The target is the tellurite resistance protein TerB from Bacteroidota, or possibly one domain of it. The site is a mostly helical surface with adjoining loops, where hydrophobic side chains lie among polar and charged ones.

The target sequence is MTDKEKLYETLGELMFAVAMADGMIQDAEMKTMHQILDRHPWASTIRWSFDYERAKQSSVEENYQKAIAVCHRHGPAPEYHEFIDVMQKIAEANGTVAPEEAHLIQSFSHDLTERFRRDLERFL

The starting binder, a 67-residue minibinder with two helices, is MSKRSLKEQLELLEEILDIAEKKLKKLIESDEDGDDDDEESSIERFRKSHLKQLIAFLKAMLKLFKQ

Backbone model:
């Protein structure tokens, strides 16, 4: 599995986590996900990952922790901006962003920034 | 998670970006000076690649939060 394929597998996990953040995946969120994946170069990887976590009935926290660990191990990547944008779009699908969804997106952005700041101080 | 104003987040991102850009410039200048006998070249390539990716990420995040 390529590093880029692993990152987009991770995007599927993040999309599941934000969609499930308030306890259920709503039709508007599924519709938004389909719109995001339309013509996406990694759509099959992302969709497979999302569907796997949904079928497994994974928890939001489990998906978040798994995803952030992959991103920390990979290091900085421009794809993370896309990931945050995708998470925001799914969270906005119902009109307003629920507190749980906002917290998840903010945590992802903060955790990445803090880790990469620490890496910069220690290794780069 | 502690709350942080948008202004404070932007200042943090800009500070990290400045540090990362300076480090990358230093690494590039070291190569240009003709020090090609480089026993740590794989580490140096890793550092350059990581710094380039970090700079790209920080610039993208700054763009996102300023809109």
């Amino acid at each position: 599995m390529t590093d880029k394929e692993k990152l987009y597998e991770t995007l599927g996990e993040l999309m599941f986590a934000v969609a499930m953040a308030d306890g259920m995946i709503q039709d508007a969120e599924m519709k938004t996900m389909h719109q995001i994946l339309d013509r996406h170069p990694w759509a099959s990887t992302i969709r497979w990952s999302f569907d796997y976590e949904r079928a497994k009935q994974s928890s939001v926290e489990e998906n978040y922790q798994k995803a952030i660990a992959v991103c920390h191990r990979h290091g900085p990547a421009p794809e993370y901006h896309e990931f945050i944008d995708v998470m925001q779009k799914i969270a906005e699908a119902n009109g307003t962003v629920a507190p749980e969804e906002a917290h998840l997106i903010q945590s992802f952005s903060h955790d990445l920034t803090e880790r990469f700041r620490r890496d910069l101080e220690r290794f780069l | 998670m502690s709350k942080r104003s948008l202004k404070e987040q932007l200042e943090l991102l800009e500070e990290i970006l400045d540090i990362a850009e300076k480090k990358l410039k230093k690494l590039i200048e070291s190569d240009e000076d003709g020090d090609d006998d480089d026993e740590e070249s794989s580490i140096e390539r890793f550092r350059k690649s990581h710094l380039k990716q970090l700079i790209a990420f920080l610039k993208a995040m700054l763009k996102l939060f300023k809109q």

Every structure and binding effect described here is a computational prediction, and none has been measured. Each candidate carries one binder mutation and is compared with the parent, the best design up to that point.

Q: K23, in the binder's first helix, packs against target L120 and L124 and hydrogen-bonds to the L124 backbone. Is K23A predicted to mature affinity?

A: No, predicted affinity erodes, and the candidate has no reliable pose. Alanine lacks lysine's long hydrocarbon stem and its amine, so it probably gives up both the packing and the bond.

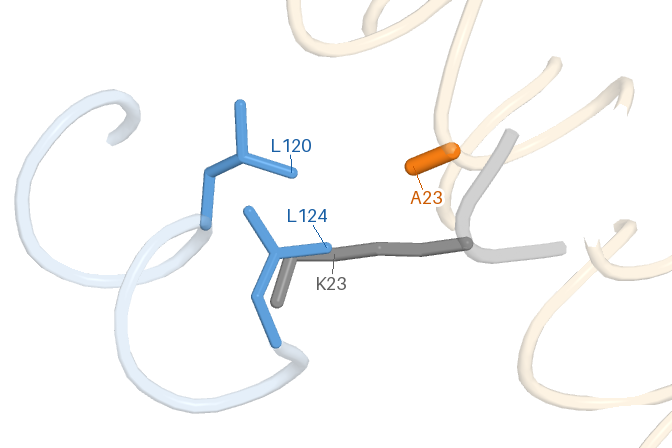
K23A beside target L120 and L124, with the old side chain gray, the new one orange and target residues blue. Each close-up shows one of several predicted models, with close polar atoms joined by dashes; the description keeps to bonds found in a majority of the models.

Q: F57, in the binder's second helix, rests against target Y80 and F116. Does F57W make the modelled association less stable?

A: Yes, the modelled association weakens, and the binder cannot be placed with confidence. The double ring may be too broad for the space beside these aromatics.

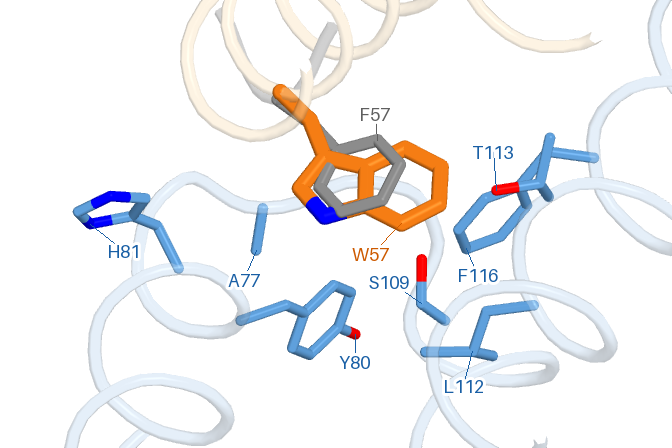
F57W among target residues including Y80, T113 and F116.

Q: Binder A20, in the first helix, lies against target L120. Is A20L predicted to bind worse than the parent?

A: Yes, it is predicted to be worse, and its pose is uncertain. A branched side chain may crowd a spot that suits a methyl group.

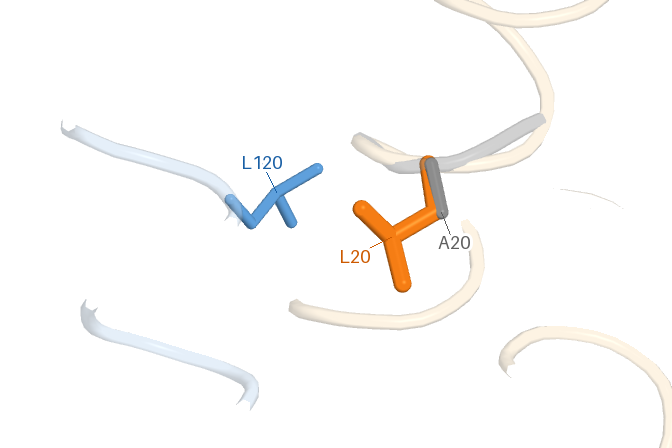
A20L, overlaid on the parent's pose, near target L120.

Q: Binder F46, in the second helix, only grazes target L124. Would F46G be expected to mature affinity?

A: No, expected affinity falls, and no convincing pose emerges. So faint a contact hardly explains this. Replacing a large ring with flexible glycine may undermine the binder's own fold.

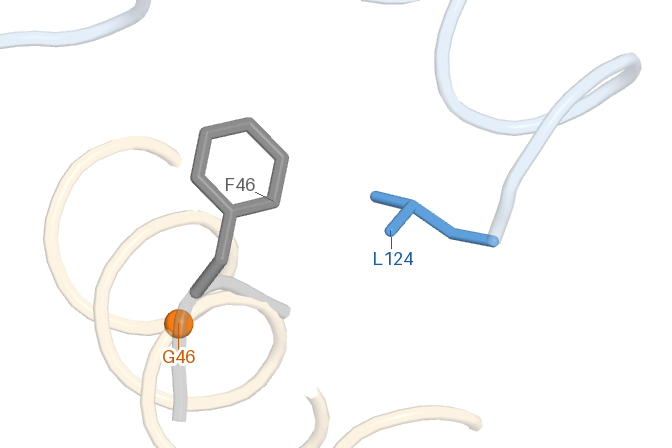
F46G near target L124.

Q: Binder F57 sits against target Y80 and F116. Does F57Y make the predicted association less stable?

A: No, the predicted association becomes more stable, and this candidate becomes the parent. Y57 keeps the aromatic packing and hydrogen-bonds to target T113. Tyrosine probably preserves the fit of a single ring, unlike tryptophan, while its hydroxyl finds a polar partner.

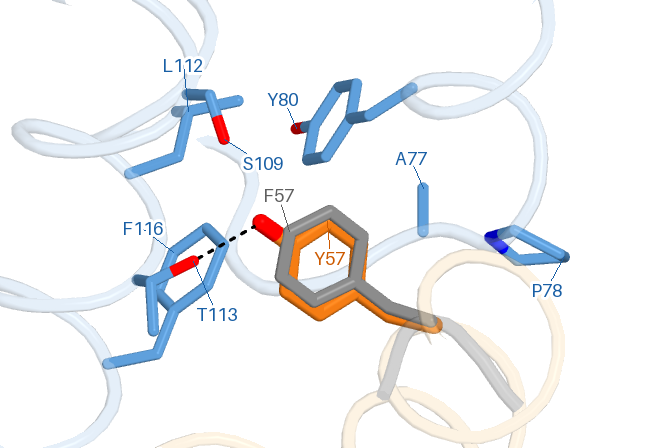
F57Y with target Y80, T113, F116 and their neighbors.

Q: Binder R47, in the second helix, packs against target L124. Is R47M worse than the parent in modelled binding?

A: Yes, it is modelled as worse. M47 makes no lasting contact with the target. Although methionine is hydrophobic, it may lack the reach or the polar tip that holds arginine here; in the starting design, R47 also hydrogen-bonds to the L124 backbone.

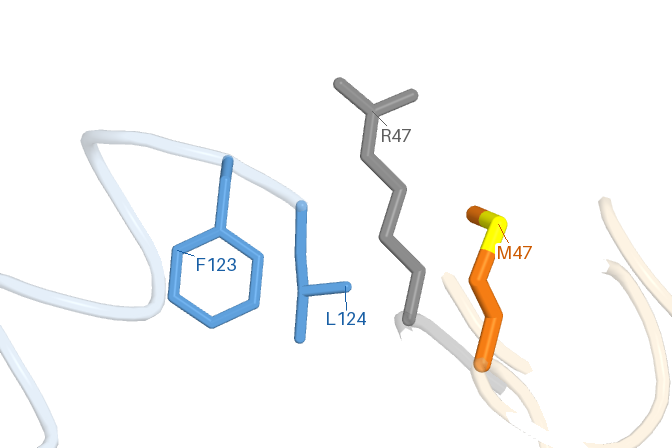
R47M near target F123 and L124.

Q: Binder A60, in the second helix, touches target H81. Does A60G count as affinity-maturing in the prediction?

A: Yes, predicted affinity improves, and A60G joins F57Y in the parent. The G60 backbone hydrogen-bonds to H81, while binder L51 loses its contact with target L124. Glycine usually destabilizes a helix, but removing the methyl may let the histidine approach the backbone.

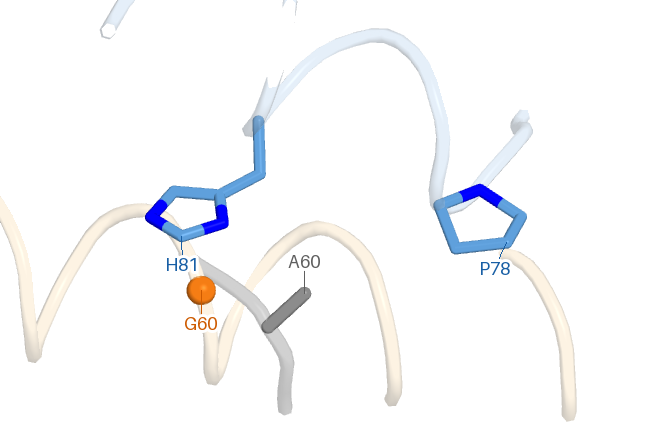
A60G beside target P78 and H81.

Q: Binder I16, in the first helix, leans on target R117. Is I16V expected to destabilize the association?

A: No, the association is expected to be more stable, so I16V is carried forward too. V16 still packs against R117. Binder Q9 gains a hydrogen bond to the target's Q106 backbone, and binder L12 now meets target H110 and T113. Shedding one carbon may let this helix settle closer.

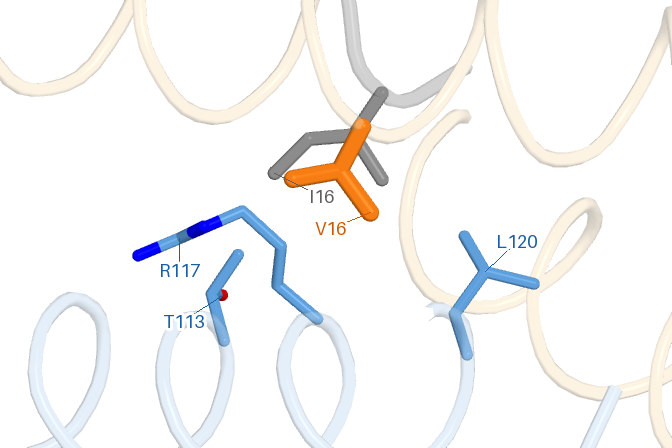
I16V with target T113, R117 and L120.

Q: Binder Q53, in the second helix, lies against target P76. Is Q53N predicted to bind worse than the parent?

A: Yes, predicted binding is worse. N53 touches both P76 and P78, binder Y57 bonds to the target's S109 backbone, and binder L64 trades target H81 for D85. Binder Q9 and L12 lose their packing on target Q106 and H110, respectively. The shorter amide may shift the binder at the expense of its first helix.

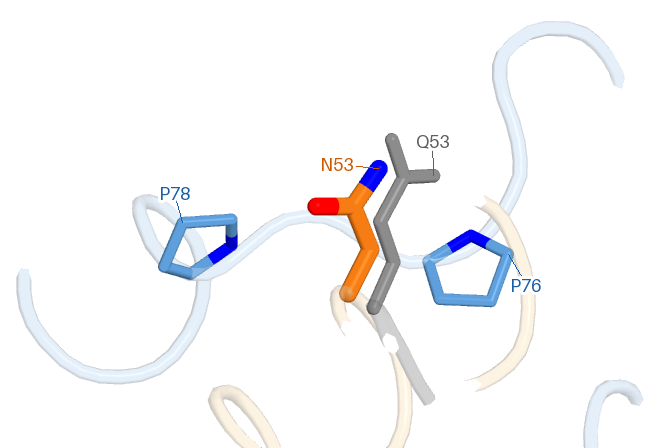
Q53N beside target P76 and P78.

Q: Binder L12, in the first helix, nestles among target H110, T113 and E114. Would L12Y mature the computed affinity?

A: No, computed affinity erodes sharply. Y12 keeps T113 and E114, hydrogen-bonds to the latter and reaches R117, but leaves H110. Binder L51 regains target L124, while the Q9 bond to target Q106 and the contact of binder F65 with target S109 disappear. The ring probably displaces the helix, at a cost its new bond cannot repay.

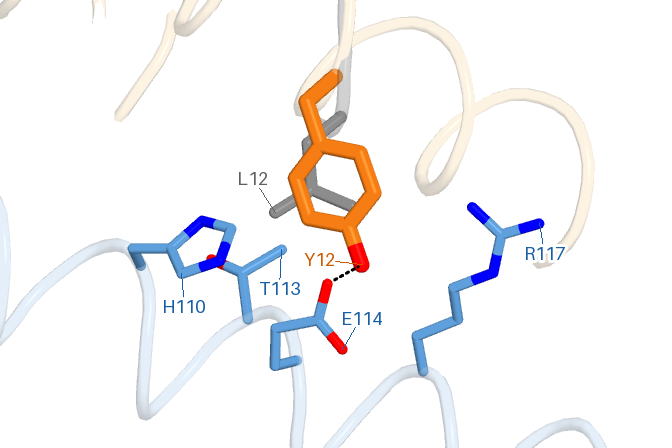
L12Y among target H110, T113, E114 and R117.

Q: Binder A56, in the second helix, has no persistent target contact. Does A56G make the modelled association less stable?

A: Yes, the modelled association is less stable. G56 has no lasting contact either, and binder Q9 stops packing on target Q106. Glycine likely loosens the helix here without the compensating bond seen at position 60.

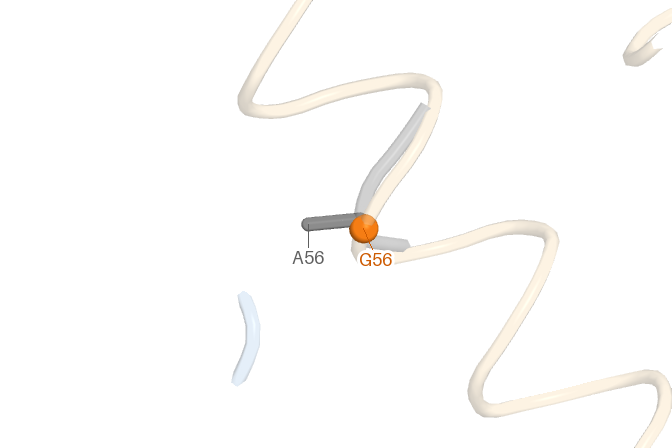
A56G, with no target residue close enough to be drawn.

Q: Binder F65, near the end of the second helix, rests on target S109. Is F65L expected to bind worse than the parent?

A: Yes, it is expected to be worse. L65 no longer stays in touch with the target, binder Q9 loses its bond to target Q106, and binder L64 leaves target H81. Leucine may be too short to replace the ring as a support for this end of the interface.

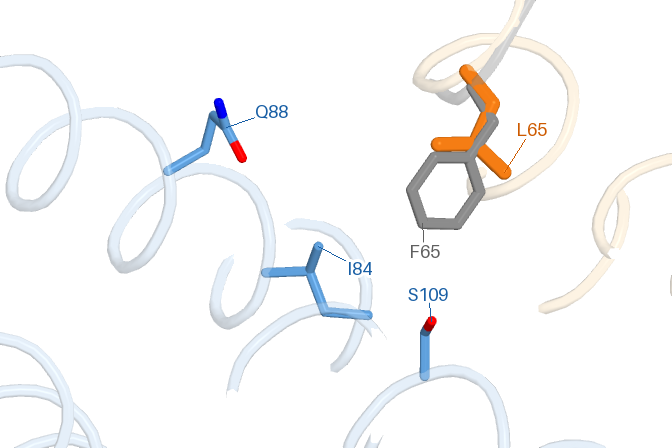
F65L near target I84, Q88 and S109.

Q: Binder L13, in the first helix, contacts target T113. Would L13F be a predicted affinity-maturing change?

A: No, predicted affinity stays about flat, and the parent keeps leucine. F13 touches both S109 and T113. Binder V16 gains packing on T113 while Y57 loses it, so the gains and losses may simply cancel.

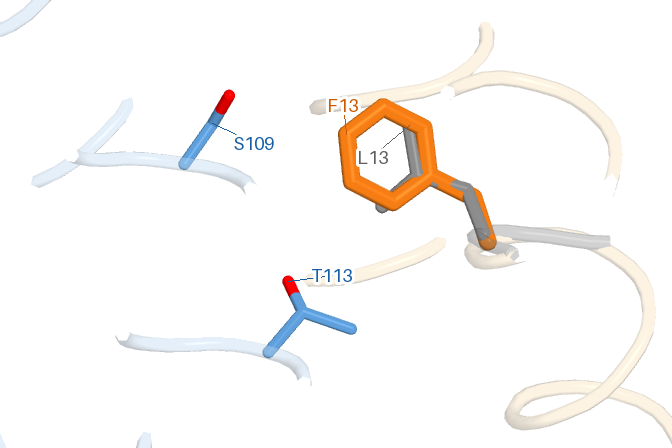
L13F beside target S109 and T113.

Q: In the present parent, binder A20 only brushes target L120. Does A20V make the computed association less stable?

A: Yes, the computed association is less stable. V20 likewise just brushes L120, while binder V16 and L51 pick up target T113 and L124, respectively. These contacts do not explain the decline. Since leucine also fares worse than alanine, the position may have little room for branching.

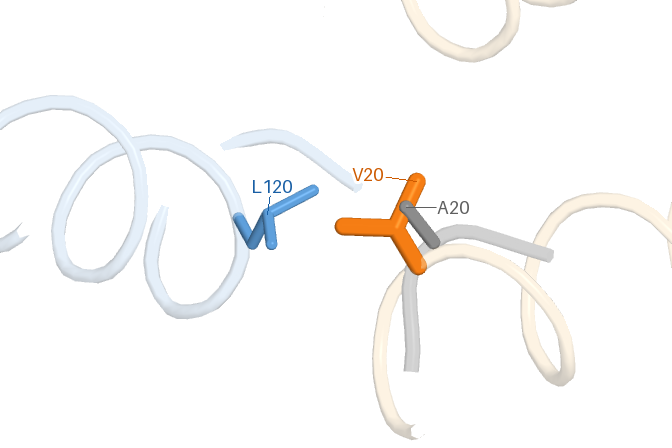
A20V near target L120.

Q: Binder V16 packs against target R117. Is V16A worse than the parent in predicted binding?

A: Yes, it is predicted to be far worse. A16 loses R117 and only skims L120. Binder Q9 loses its bond and packing with target Q106, and L12 leaves target H110. Position 16 seems to need an intermediate size, with isoleucine a little too large and alanine too small to seat the helix.

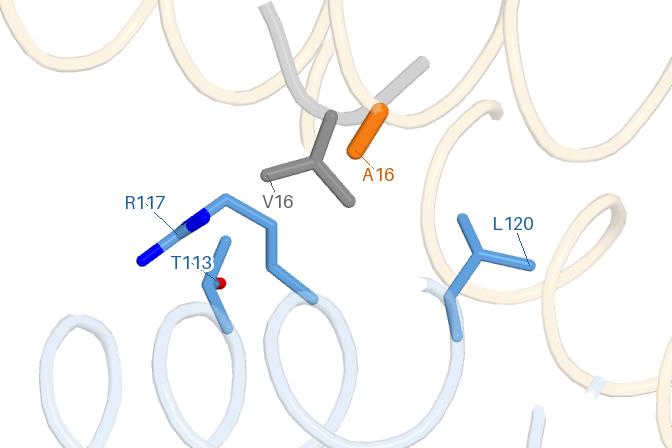
V16A with target T113, R117 and L120.

Q: Binder I19, in the first helix, sits against target L120. Is I19W expected to mature affinity?

A: No, expected affinity drops steeply, and the candidate has no trustworthy pose. The rigid indole probably cannot fit where isoleucine meets L120.

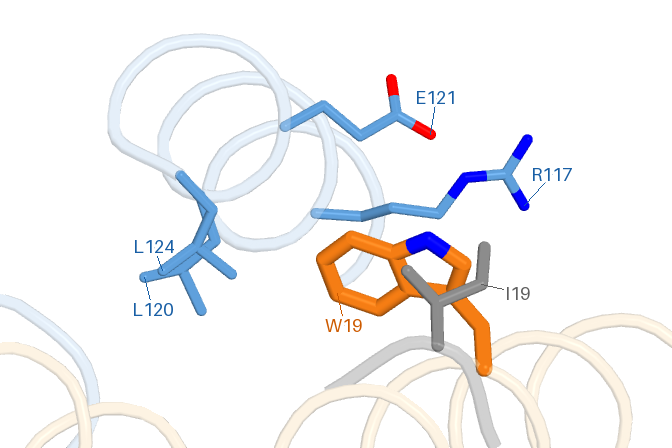
I19W among target R117, L120, E121 and L124.

The best design overall carries F57Y, A60G and I16V. It is predicted to bind far better than the starting binder, and its interface is modelled with confidence.

Its sequence is MSKRSLKEQLELLEEVLDIAEKKLKKLIESDEDGDDDDEESSIERFRKSHLKQLIAYLKGMLKLFKQ

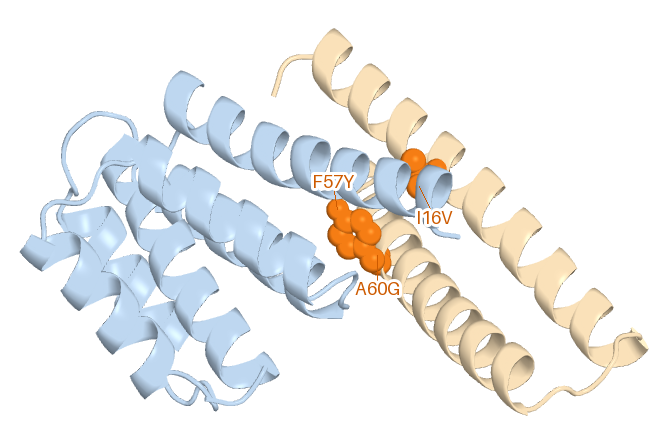
The whole final complex, with the target pale blue, the binder pale orange and the side chains that differ from the start as orange spheres.

Q: What does this target want from a binder?

A: The predictions favor closely fitted packing supported by well-placed hydrogen bonds. Around target L120 and L124, they favor a compact hydrophobe at binder position 19, alanine at 20, and the long K23 and R47, which both pack on L124 and bond to its backbone. Binder H50, Q53 and L54 cover target P76, with glutamine preferred to asparagine at 53.

At target Y80 and F116, the predictions favor tyrosine at binder position 57, a single ring that also bonds to target T113. Binder M61 and L64 cover target H81 and I84, and F65 reaches S109. Glycine is favored at 60, although its bond to H81 is not a steady feature of the final model.

Along the target helix from Q106 to R117, the favored binder residues are valine at 16 and leucine at 12, with leucine or phenylalanine at 13. Binder S5 and Q9 hydrogen-bond to Q106, and several weaker candidates lose a Q9 contact.

The predictions disfavor tryptophan at 19 or 57, tyrosine at 12, branched side chains at 20, and trimming 16, 23 or 65 too far. They also disfavor glycine at 46 and 56, which may support the binder's own structure. A new contact appears to help only when the rest of the interface stays well seated.